Client: My starting design is an antibody Fv against an RNA methyltransferase from Rotaria, possibly just one domain of it.

Target: MQRGTGDKENFVLDNDVDLANIKTEYDTIIAFSVTKWVHLNFGDEGLKRFFKRLYRTLLPGGRLILEPQPWPSYRLKRRMTKDITDTYNRIELKPTDFVSYLLSTEVGFESCTTIATPSHMHKGFQRSMFLFIKSSNILEN

Starting design: VH: EVQLVESGGGLVQPGGSLRLSCAASGFTFSDTAMSWVRQAPGKGLEWVSVITAYGDTKYADSVKGRFTISRHNSKNTLYLQMNSLRAEDTAVYYCARADFGMDVWGQGTTVTVSS VL: DIVMTQSPSFLSASVGDRVTITCRASQGVISERLAWYQQKPGKAPKLLIYAASRLQSGVPSRFSGSGSGTEFTLTISSLQPEDFATYYCQQHSSSSGFTFGQGTKLEIK

This is the structural model for those sequences.
């Protein structure tokens, strides 16, 4: 995962920190091919918190560019550990739900636009990329 | 089990004040958006206010400036401070967890504003 | 402000019937922010459908949702006695907050 500033050090989830206390610092975050790793290691709750952390750290008017891996890709070729297998079997928030979740009141993104697939990609290998916009006017007095 | 329980409703005169509480259990309250929705007798649902996990708030125009939503995350409690109450504020007040929609609701607490 | 208008406001139907309730928005609504609720007398509302067409966990499969833009529908494919209720559509927008439709009261004969 990349942020617009190139800072990688804050990808680690911290379940003990209130989301209200997370610093708002970036105008753009790029999260390519990272959601499966977070999802399988931390489950639905970890992925949900990861999405909320991305939203919170964006400045008003900020952007998230997200490339999620599709659900079929979650079946690992290697033997999964017991913990990852258990997490996989408990997943209810599928990748087809991510756009809806990110636009939900729980996360709060204002809009989502599907970004065009590069013209050299074949139909069978396409991964959708999504542009989410955080509202410039999210605060109340 | 996921549960929301409202309290603090009652009878109040116009111009009075009342504070509603909503006790949450069975989920990570601090990570969720929470909302108040009201329903006047015999009428439909009306959204009142929302507070996000980030602390951001928004209000329906009908209550803006008079009502204040707040949360106390370590107590797993959502609040609605209602000031300058009017007869049209008479309703059952529900608290709800906001996920993909309002997916968990309390059973409501009744506020009656009458002289 | 986005106004959500349901039709019909009142509907009477028999067990086994297919029932369709329509919700029309005064402006385009992102499907991901459109939900349907059921409310039985004296009870809190219950989420049925989110993101216009996604069935909430624990909701019977006879309920379905469809639509986009300004027109959305809730369908009950084979009405059951327990489906007597009032149904609400709802939109969410960062600019206009939340808006419920006025409700559709469904009576079962």
């Amino acid at each position: 995962m990349q942020r617009g500033t190139g800072d990688k050090e804050n990808f680690v989830l911290d379940n003990d920190v209130d989301l209200a206390n997370i610093k708002t610092e970036y105008d753009t975050i790029i999260a390519f091919s990272v959601t499966k790793w977070v999802h399988l290691n931390f489950g639905d709750e970890g992925l949900k918190r990861f999405f909320k952390r991305l939203y919170r750290t964006l400045l008003p008017g900020g952007r998230l560019i997200l490339e999620p891996q599709p659900w079929p890709s979650y079946r690992l070729k290697r033997r999964m550990t017991k913990d990852i297998t258990d997490t996989y079997n408990r997943i209810e928030l599928k990748p087809t739900d991510f756009v809806s979740y990110l636009l939900s009141t729980e996360v709060g993104f204002e809009s989502c636009t599907t970004i065009a697939t590069p013209s050299h990609m074949h139909k069978g290998f396409q991964r959708s990329m999504f542009l989410f916009i955080k509202s410039s006017n999210i605060l109340e007095n | 089990e996921v549960q929301l329980v409202e309290s603090g409703g009652g009878l109040v005169q116009p111009g009075g004040s009342l504070r509603l509480s909503c006790a949450a259990s069975g989920f990570t309250f601090s990570d969720t958006a929470m909302s108040w929705v009201r329903q006047a007798p015999g009428k439909g649902l009306e959204w009142v206010s929302v507070i996000t996990a980030y602390g951001d708030t928004k209000y329906a125009d009908s209550v803006k400036g008079r009502f204040t939503i707040s949360r106390h995350n370590s107590k797993n409690t959502l609040y609605l401070q209602m000031n300058s109450l009017r007869a049209e504020d008479t309703a059952v007040y529900y608290c709800a967890r906001a996920d993909f929609g309002m997916d968990v609701w309390g059973q409501g607490t009744t506020v009656t504003v009458s002289s | 402000d986005i106004v959500m208008t349901q039709s019909p406001s009142f509907l009477s139907a028999s067990v086994g019937d297919r029932v369709t309730i329509t919700c029309r928005a005064s402006q385009g609504v992102i499907s991901e922010r459109l939900a349907w609720y059921q409310q039985k007398p004296g009870k809190a509302p219950k989420l049925l459908i989110y993101a216009a067409s996604r069935l909430q966990s624990g909701v019977p499969s006879r309920f379905s949702g469809s639509g986009s833009g300004t027109e959305f529908t809730l369908t009950i494919s084979s009405l059951q006695p327990e489906d007597f209720a009032t149904y609400y559509c709802q939109q969410h927008s960062s600019s206009s907050g939340f808006t419920f439709g006025q409700g559709t009261k469904l009576e079962i004969k």

How does it sit?

Consultant: Nothing here is measured; every structure and every effect on binding is a model's prediction. Numbering is sequential along each chain, and residues without a heavy-chain or light-chain label belong to the target.

The heavy-chain CDR-H1 and CDR-H2 loops meet the helix bearing K52, Y55 and R56, while CDR-H3 lies against S100, Y101 and the loop around T105. The light chain reaches T96, D97 and the stretch from L103 to E110.

Client: The first variant is heavy-chain A53L/D56M with light-chain Y50H. In CDR-H2, the alanine rests on L19 and the aspartate grazes I138 and L139; the framework tyrosine brushes D97. What do these edits do to predicted affinity?

Consultant: They reduce it sharply, and the complex has no reliable pose. Larger side chains may crowd CDR-H2, but the edits' effects cannot be separated. The starting design remains the running best.

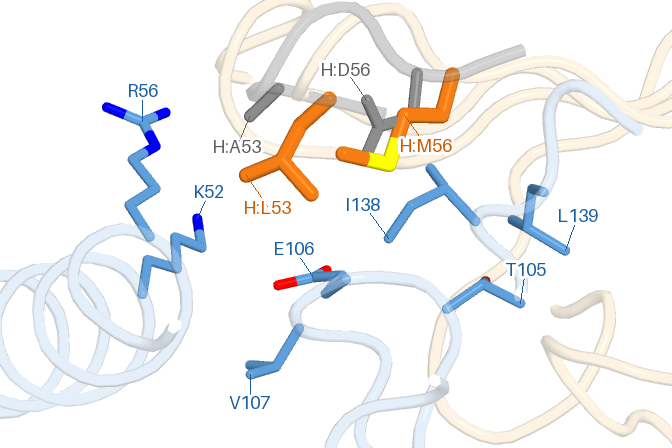
Heavy-chain A53L/D56M near target K52, R56, I138 and L139, with old side chains gray, new ones orange and target residues blue. Dashes in these pictures mark polar contacts in a single prediction; a bond that most other predictions lack is treated as absent in the text.

Client: Next is heavy-chain A98D/D99E/F100L, in CDR-H3. The alanine touches T105, the aspartate has a backbone hydrogen bond with S104 and sits near the like-charged E106, and the phenylalanine contacts L93, S100 and Y101. Is this variant predicted to bind more strongly?

Consultant: Yes, it appears to, and it becomes the running best. Heavy-chain D98 still touches T105, and heavy-chain L100 keeps S100 and Y101. Heavy-chain E99 forms a salt bridge with K48 and lies against Y101, though E106 remains close. Light-chain Y50 also gains a hydrogen bond to D97. Glutamate's longer reach plausibly helps, but no edit is isolated.

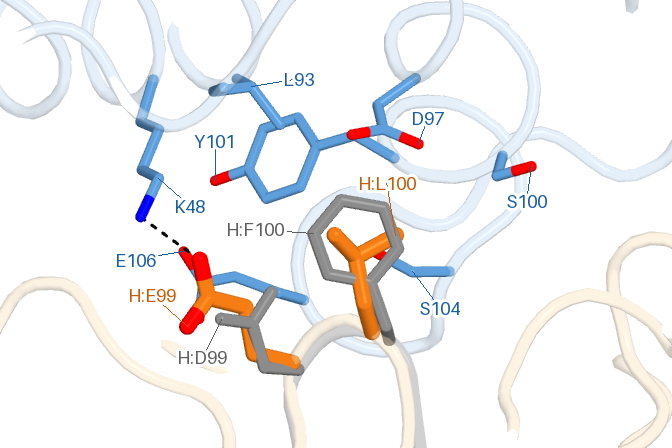
Heavy-chain D99E/F100L with target K48, L93, S100, Y101 and E106.

Client: Now take heavy-chain T32S with light-chain F98Y. The threonine hardly reaches E106, and the CDR-L3 phenylalanine leans on T105. Might this variant be expected to bind more poorly?

Consultant: No, it should bind better, and both edits carry forward. Heavy-chain S32 stays marginal, while light-chain Y98 hydrogen-bonds to T105. Heavy-chain V50 now meets T105 too, as heavy-chain A33 and D98 ease away. Giving that threonine a polar partner may explain the gain, though the serine could contribute.

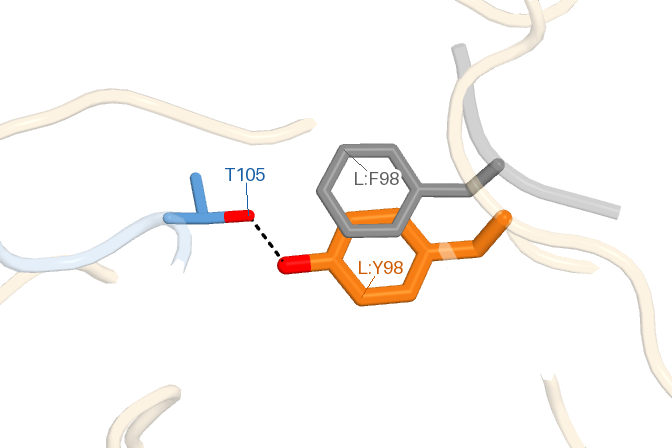
Light-chain F98Y beside target T105.

Client: Consider heavy-chain E99L/L100Y with light-chain S94F. The glutamate pairs with K48, the leucine now touches D97, S100 and Y101, and the serine skims E110. How is the computed favourability of binding affected?

Consultant: It goes down, so the running best stands. Heavy-chain L99 makes backbone hydrogen bonds with T105 but loses the salt bridge. Heavy-chain Y100 trades D97 for S104, and light-chain F94 only grazes I138. Leaving K48 without this polar partner is one possible cost.

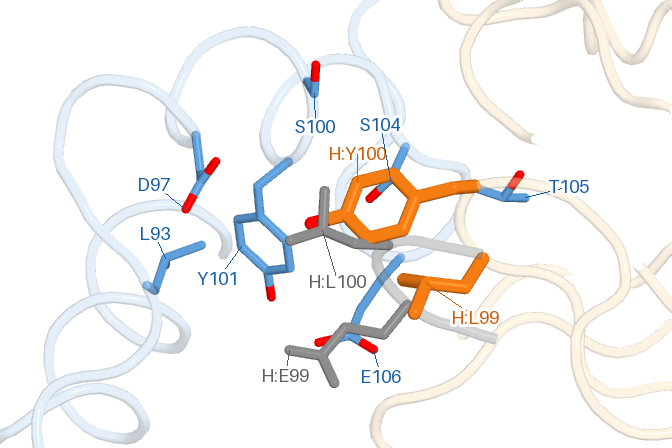
Heavy-chain E99L/L100Y with target D97, S100, Y101, S104 and T105.

Client: What does heavy-chain A33V/T52I with light-chain R54L do to modelled affinity? The alanine sits against E106 and the threonine just reaches T105. The CDR-L2 arginine hydrogen-bonds to T96 and forms a salt bridge with D97.

Consultant: It lowers it greatly, leaving no dependable pose, and the edits are dropped. Leucine cannot supply the arginine's polar bonds, and the added heavy-chain bulk may also interfere.

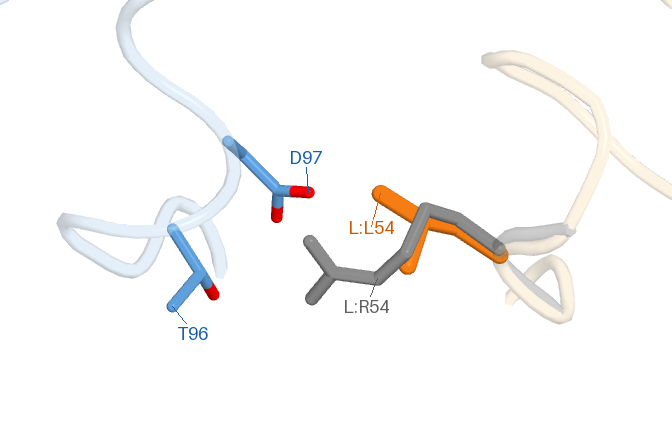
Light-chain R54L, laid onto the earlier design's pose, near target T96 and D97.

Client: Heavy-chain D31 in CDR-H1 has a salt bridge with R49 and a backbone hydrogen bond with K52, and lies near E45. Is heavy-chain D31G predicted to bind more strongly?

Consultant: Yes, it appears stronger and becomes the running best. Glycine keeps the backbone bond, and heavy-chain A33 regains T105. Relieving repulsion from E45, or letting the loop settle differently, may outweigh the lost salt bridge.

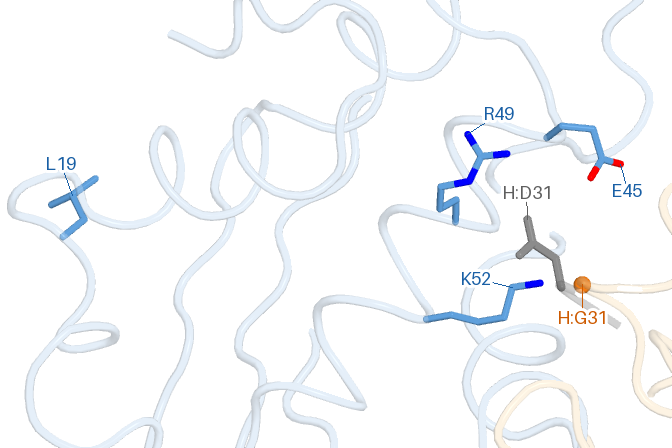
Heavy-chain D31G near target E45, R49 and K52.

Client: Then comes heavy-chain G31L/T57Y/E99Q. The glycine bonds to K52, the threonine brushes N141, and the glutamate pairs with K48. Should we expect poorer binding?

Consultant: No, predicted binding is similar, and the running best is unchanged. Heavy-chain L31 keeps the backbone bond and touches R49, heavy-chain Y57 rests on E140 and N141, and heavy-chain Q99 hydrogen-bonds to K48. A neutral partner for K48 may suffice, although gains and losses could be cancelling.

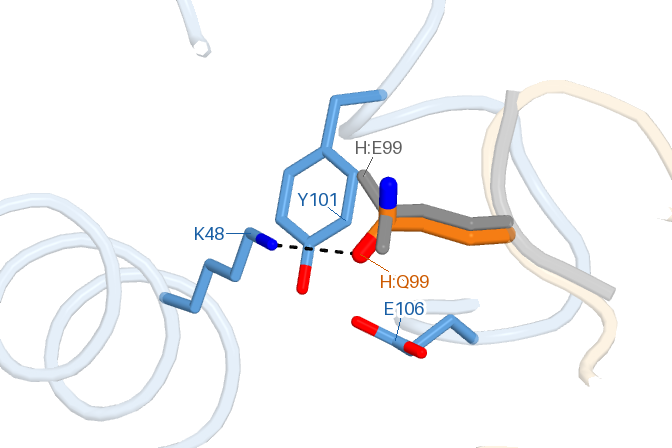
Heavy-chain E99Q with target K48, Y101 and E106.

Client: Another variant combines heavy-chain A33T/Y54F with light-chain R54S. The alanine touches T105 and E106, and the arginine holds T96 and D97. The tyrosine lies against K52, Y55, R56 and V107, hydrogen-bonding to the V107 backbone. What happens to the predicted favourability of binding?

Consultant: It falls steeply, so none is kept. Heavy-chain T33 hydrogen-bonds to the T105 and E106 backbone, but heavy-chain F54 loses V107 while staying on the helix, and light-chain S54 makes no lasting contact. Losing polar anchors on both chains probably outweighs the threonine's bonds.

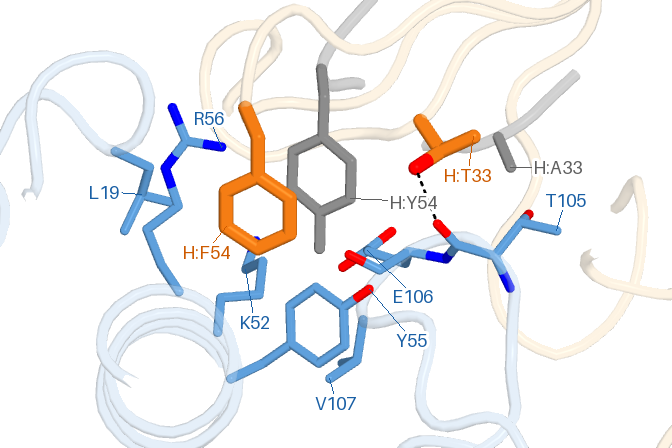
Heavy-chain A33T/Y54F with target K52, Y55, R56, T105, E106 and V107.

Client: What does heavy-chain Y54H alone do to computed affinity? It replaces that same tyrosine between the helix and V107.

Consultant: It reduces it, and the tyrosine stays. Histidine touches A20 and hydrogen-bonds to R56, but gives up K52, Y55 and V107. The site seems to suit a larger ring whose hydroxyl can reach the V107 backbone.

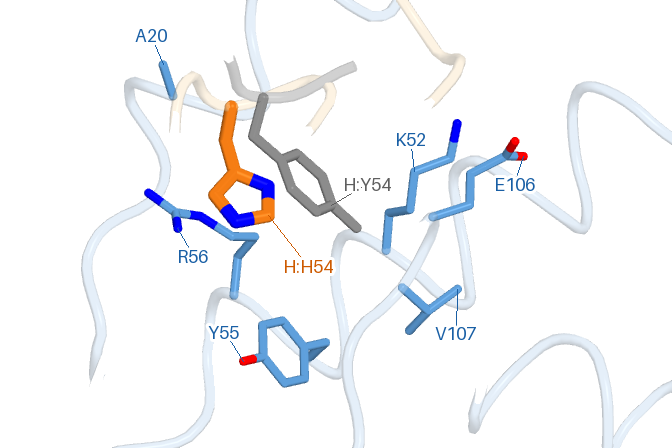
Heavy-chain Y54H near target A20, K52, Y55, R56 and V107.

Client: Take heavy-chain D98N with light-chain R54L. The aspartate only skims T105 and E106, while the arginine bonds to T96 and D97. Is stronger binding predicted?

Consultant: No, it appears much weaker, and the variant is set aside. Heavy-chain N98 remains peripheral, light-chain L54 scarcely reaches T96 or D97, and light-chain H92 loses a hydrogen bond to T105. Removing the arginine is the likelier cause, since every variant lacking it fares badly, though always alongside other edits.

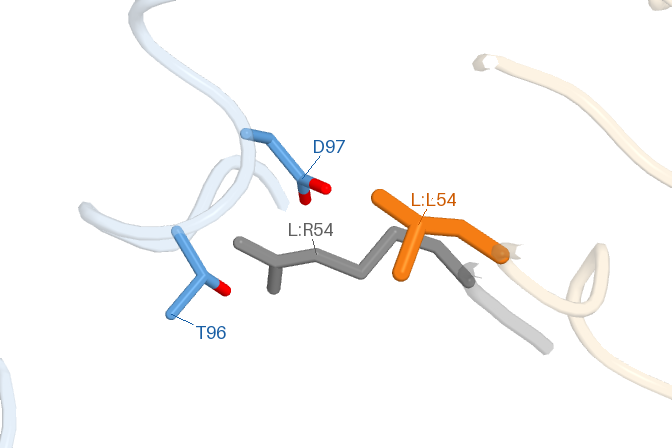
Light-chain R54L beside target T96 and D97.

Client: Light-chain R33 in CDR-L1 hydrogen-bonds to the backbone of L103, F109 and E110. Might light-chain R33L be expected to bind more poorly?

Consultant: Yes, far poorer binding is expected, with no trustworthy pose, so the arginine is retained. Its guanidinium group can donate hydrogen bonds to several backbone carbonyls at once, which leucine cannot. That probably makes it an anchor.

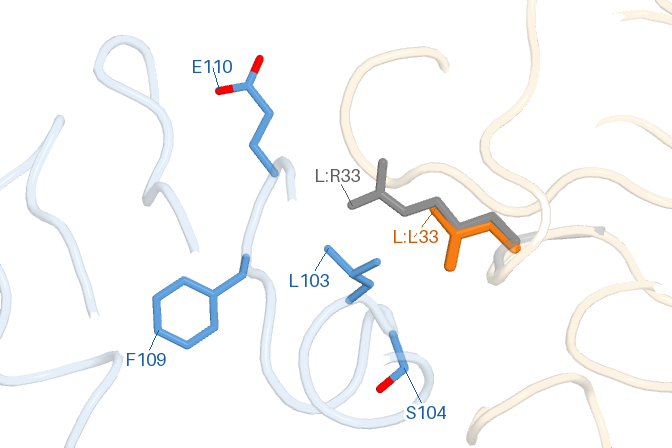
Light-chain R33L, laid onto the earlier design's pose, near target L103, F109 and E110.

Client: How does heavy-chain Y54D with light-chain R33Y affect the modelled favourability of binding? The tyrosine spans the helix and V107, and the arginine grips the backbone around F109.

Consultant: It drops heavily, no convincing pose emerges, and the running best holds. Aspartate lacks the ring's packing surface, and tyrosine is unlikely to reproduce arginine's spread of hydrogen bonds. Either loss could matter.

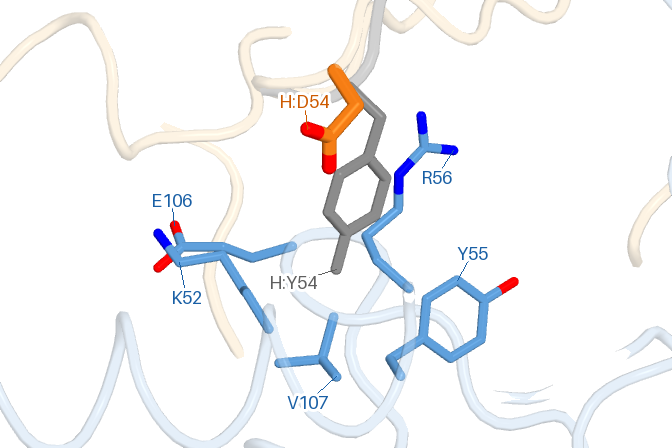
Heavy-chain Y54D, laid onto the earlier design's pose, near target K52, Y55, R56 and V107.

Client: Heavy-chain L100 nestles against D97, S100 and Y101. What does heavy-chain L100A do to predicted affinity?

Consultant: It cuts it severely, so leucine stays. Alanine merely brushes S104, and heavy-chain T28, A33 and V50 also lose contacts. The position probably needs enough bulk to fill the space against the helix and seat the neighbouring loops.

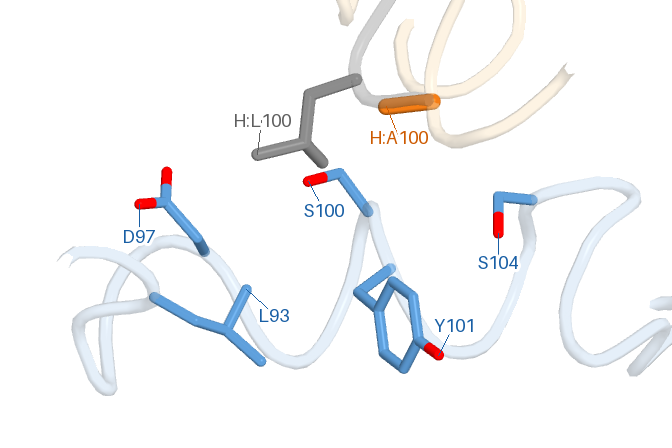
Heavy-chain L100A near target D97, S100, Y101 and S104.

Client: Consider heavy-chain A33R/D98E with light-chain R33F. The alanine sits against T105 and E106, the aspartate grazes them, and the arginine bonds to the L103, F109 and E110 backbone. Is this variant predicted to bind more strongly?

Consultant: No, it appears far weaker and has no reliable pose, so it is not adopted. Losing the light-chain arginine could be enough, and a long side chain at heavy-chain position 33 may also crowd the T105 loop.

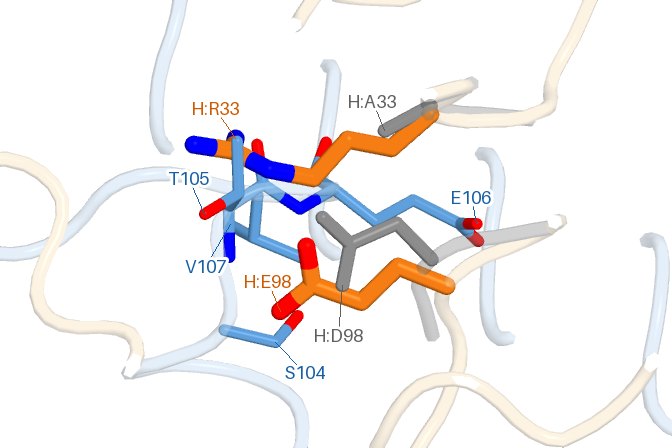
Heavy-chain A33R/D98E, laid onto the earlier design's pose, near target S104, T105, E106 and V107.

Client: Which design is best overall?

Consultant: The one carrying heavy-chain D31G/T32S/A98D/D99E/F100L and light-chain F98Y. It is predicted to bind far better than the start, with a confidently modelled interface.

Final design: VH: EVQLVESGGGLVQPGGSLRLSCAASGFTFSGSAMSWVRQAPGKGLEWVSVITAYGDTKYADSVKGRFTISRHNSKNTLYLQMNSLRAEDTAVYYCARDELGMDVWGQGTTVTVSS VL: DIVMTQSPSFLSASVGDRVTITCRASQGVISERLAWYQQKPGKAPKLLIYAASRLQSGVPSRFSGSGSGTEFTLTISSLQPEDFATYYCQQHSSSSGYTFGQGTKLEIK

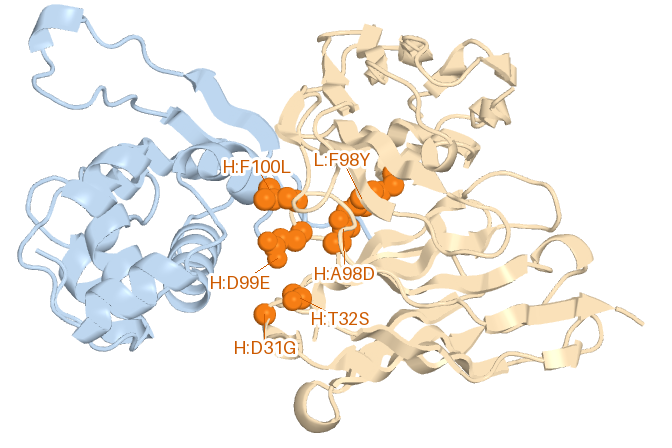
The whole final complex, with the target pale blue, the binder pale orange and side chains that differ from the start as orange spheres.

Client: What does this target want from a binder?

Consultant: The predictions favor polar anchors around snug packing. Single edits support light-chain R33 for the backbone of L103, F109 and E110, heavy-chain Y54 for the K52 helix and V107, and a bulky side chain such as leucine at heavy-chain position 100 for S100 and Y101. They also favor glycine over aspartate at heavy-chain position 31, near E45.

Combined edits suggest keeping light-chain R54 for T96 and D97, light-chain Y98 for T105, and glutamate or glutamine at heavy-chain position 99 for K48.

Avoid swapping the anchoring arginines for hydrophobic residues, or shrinking the heavy-chain side chains at 54 and 100. Be wary of enlarging heavy-chain A33, though that evidence is mixed with other edits, and do not count on extra contacts at the target's C-terminal tail, which come with no predicted gain.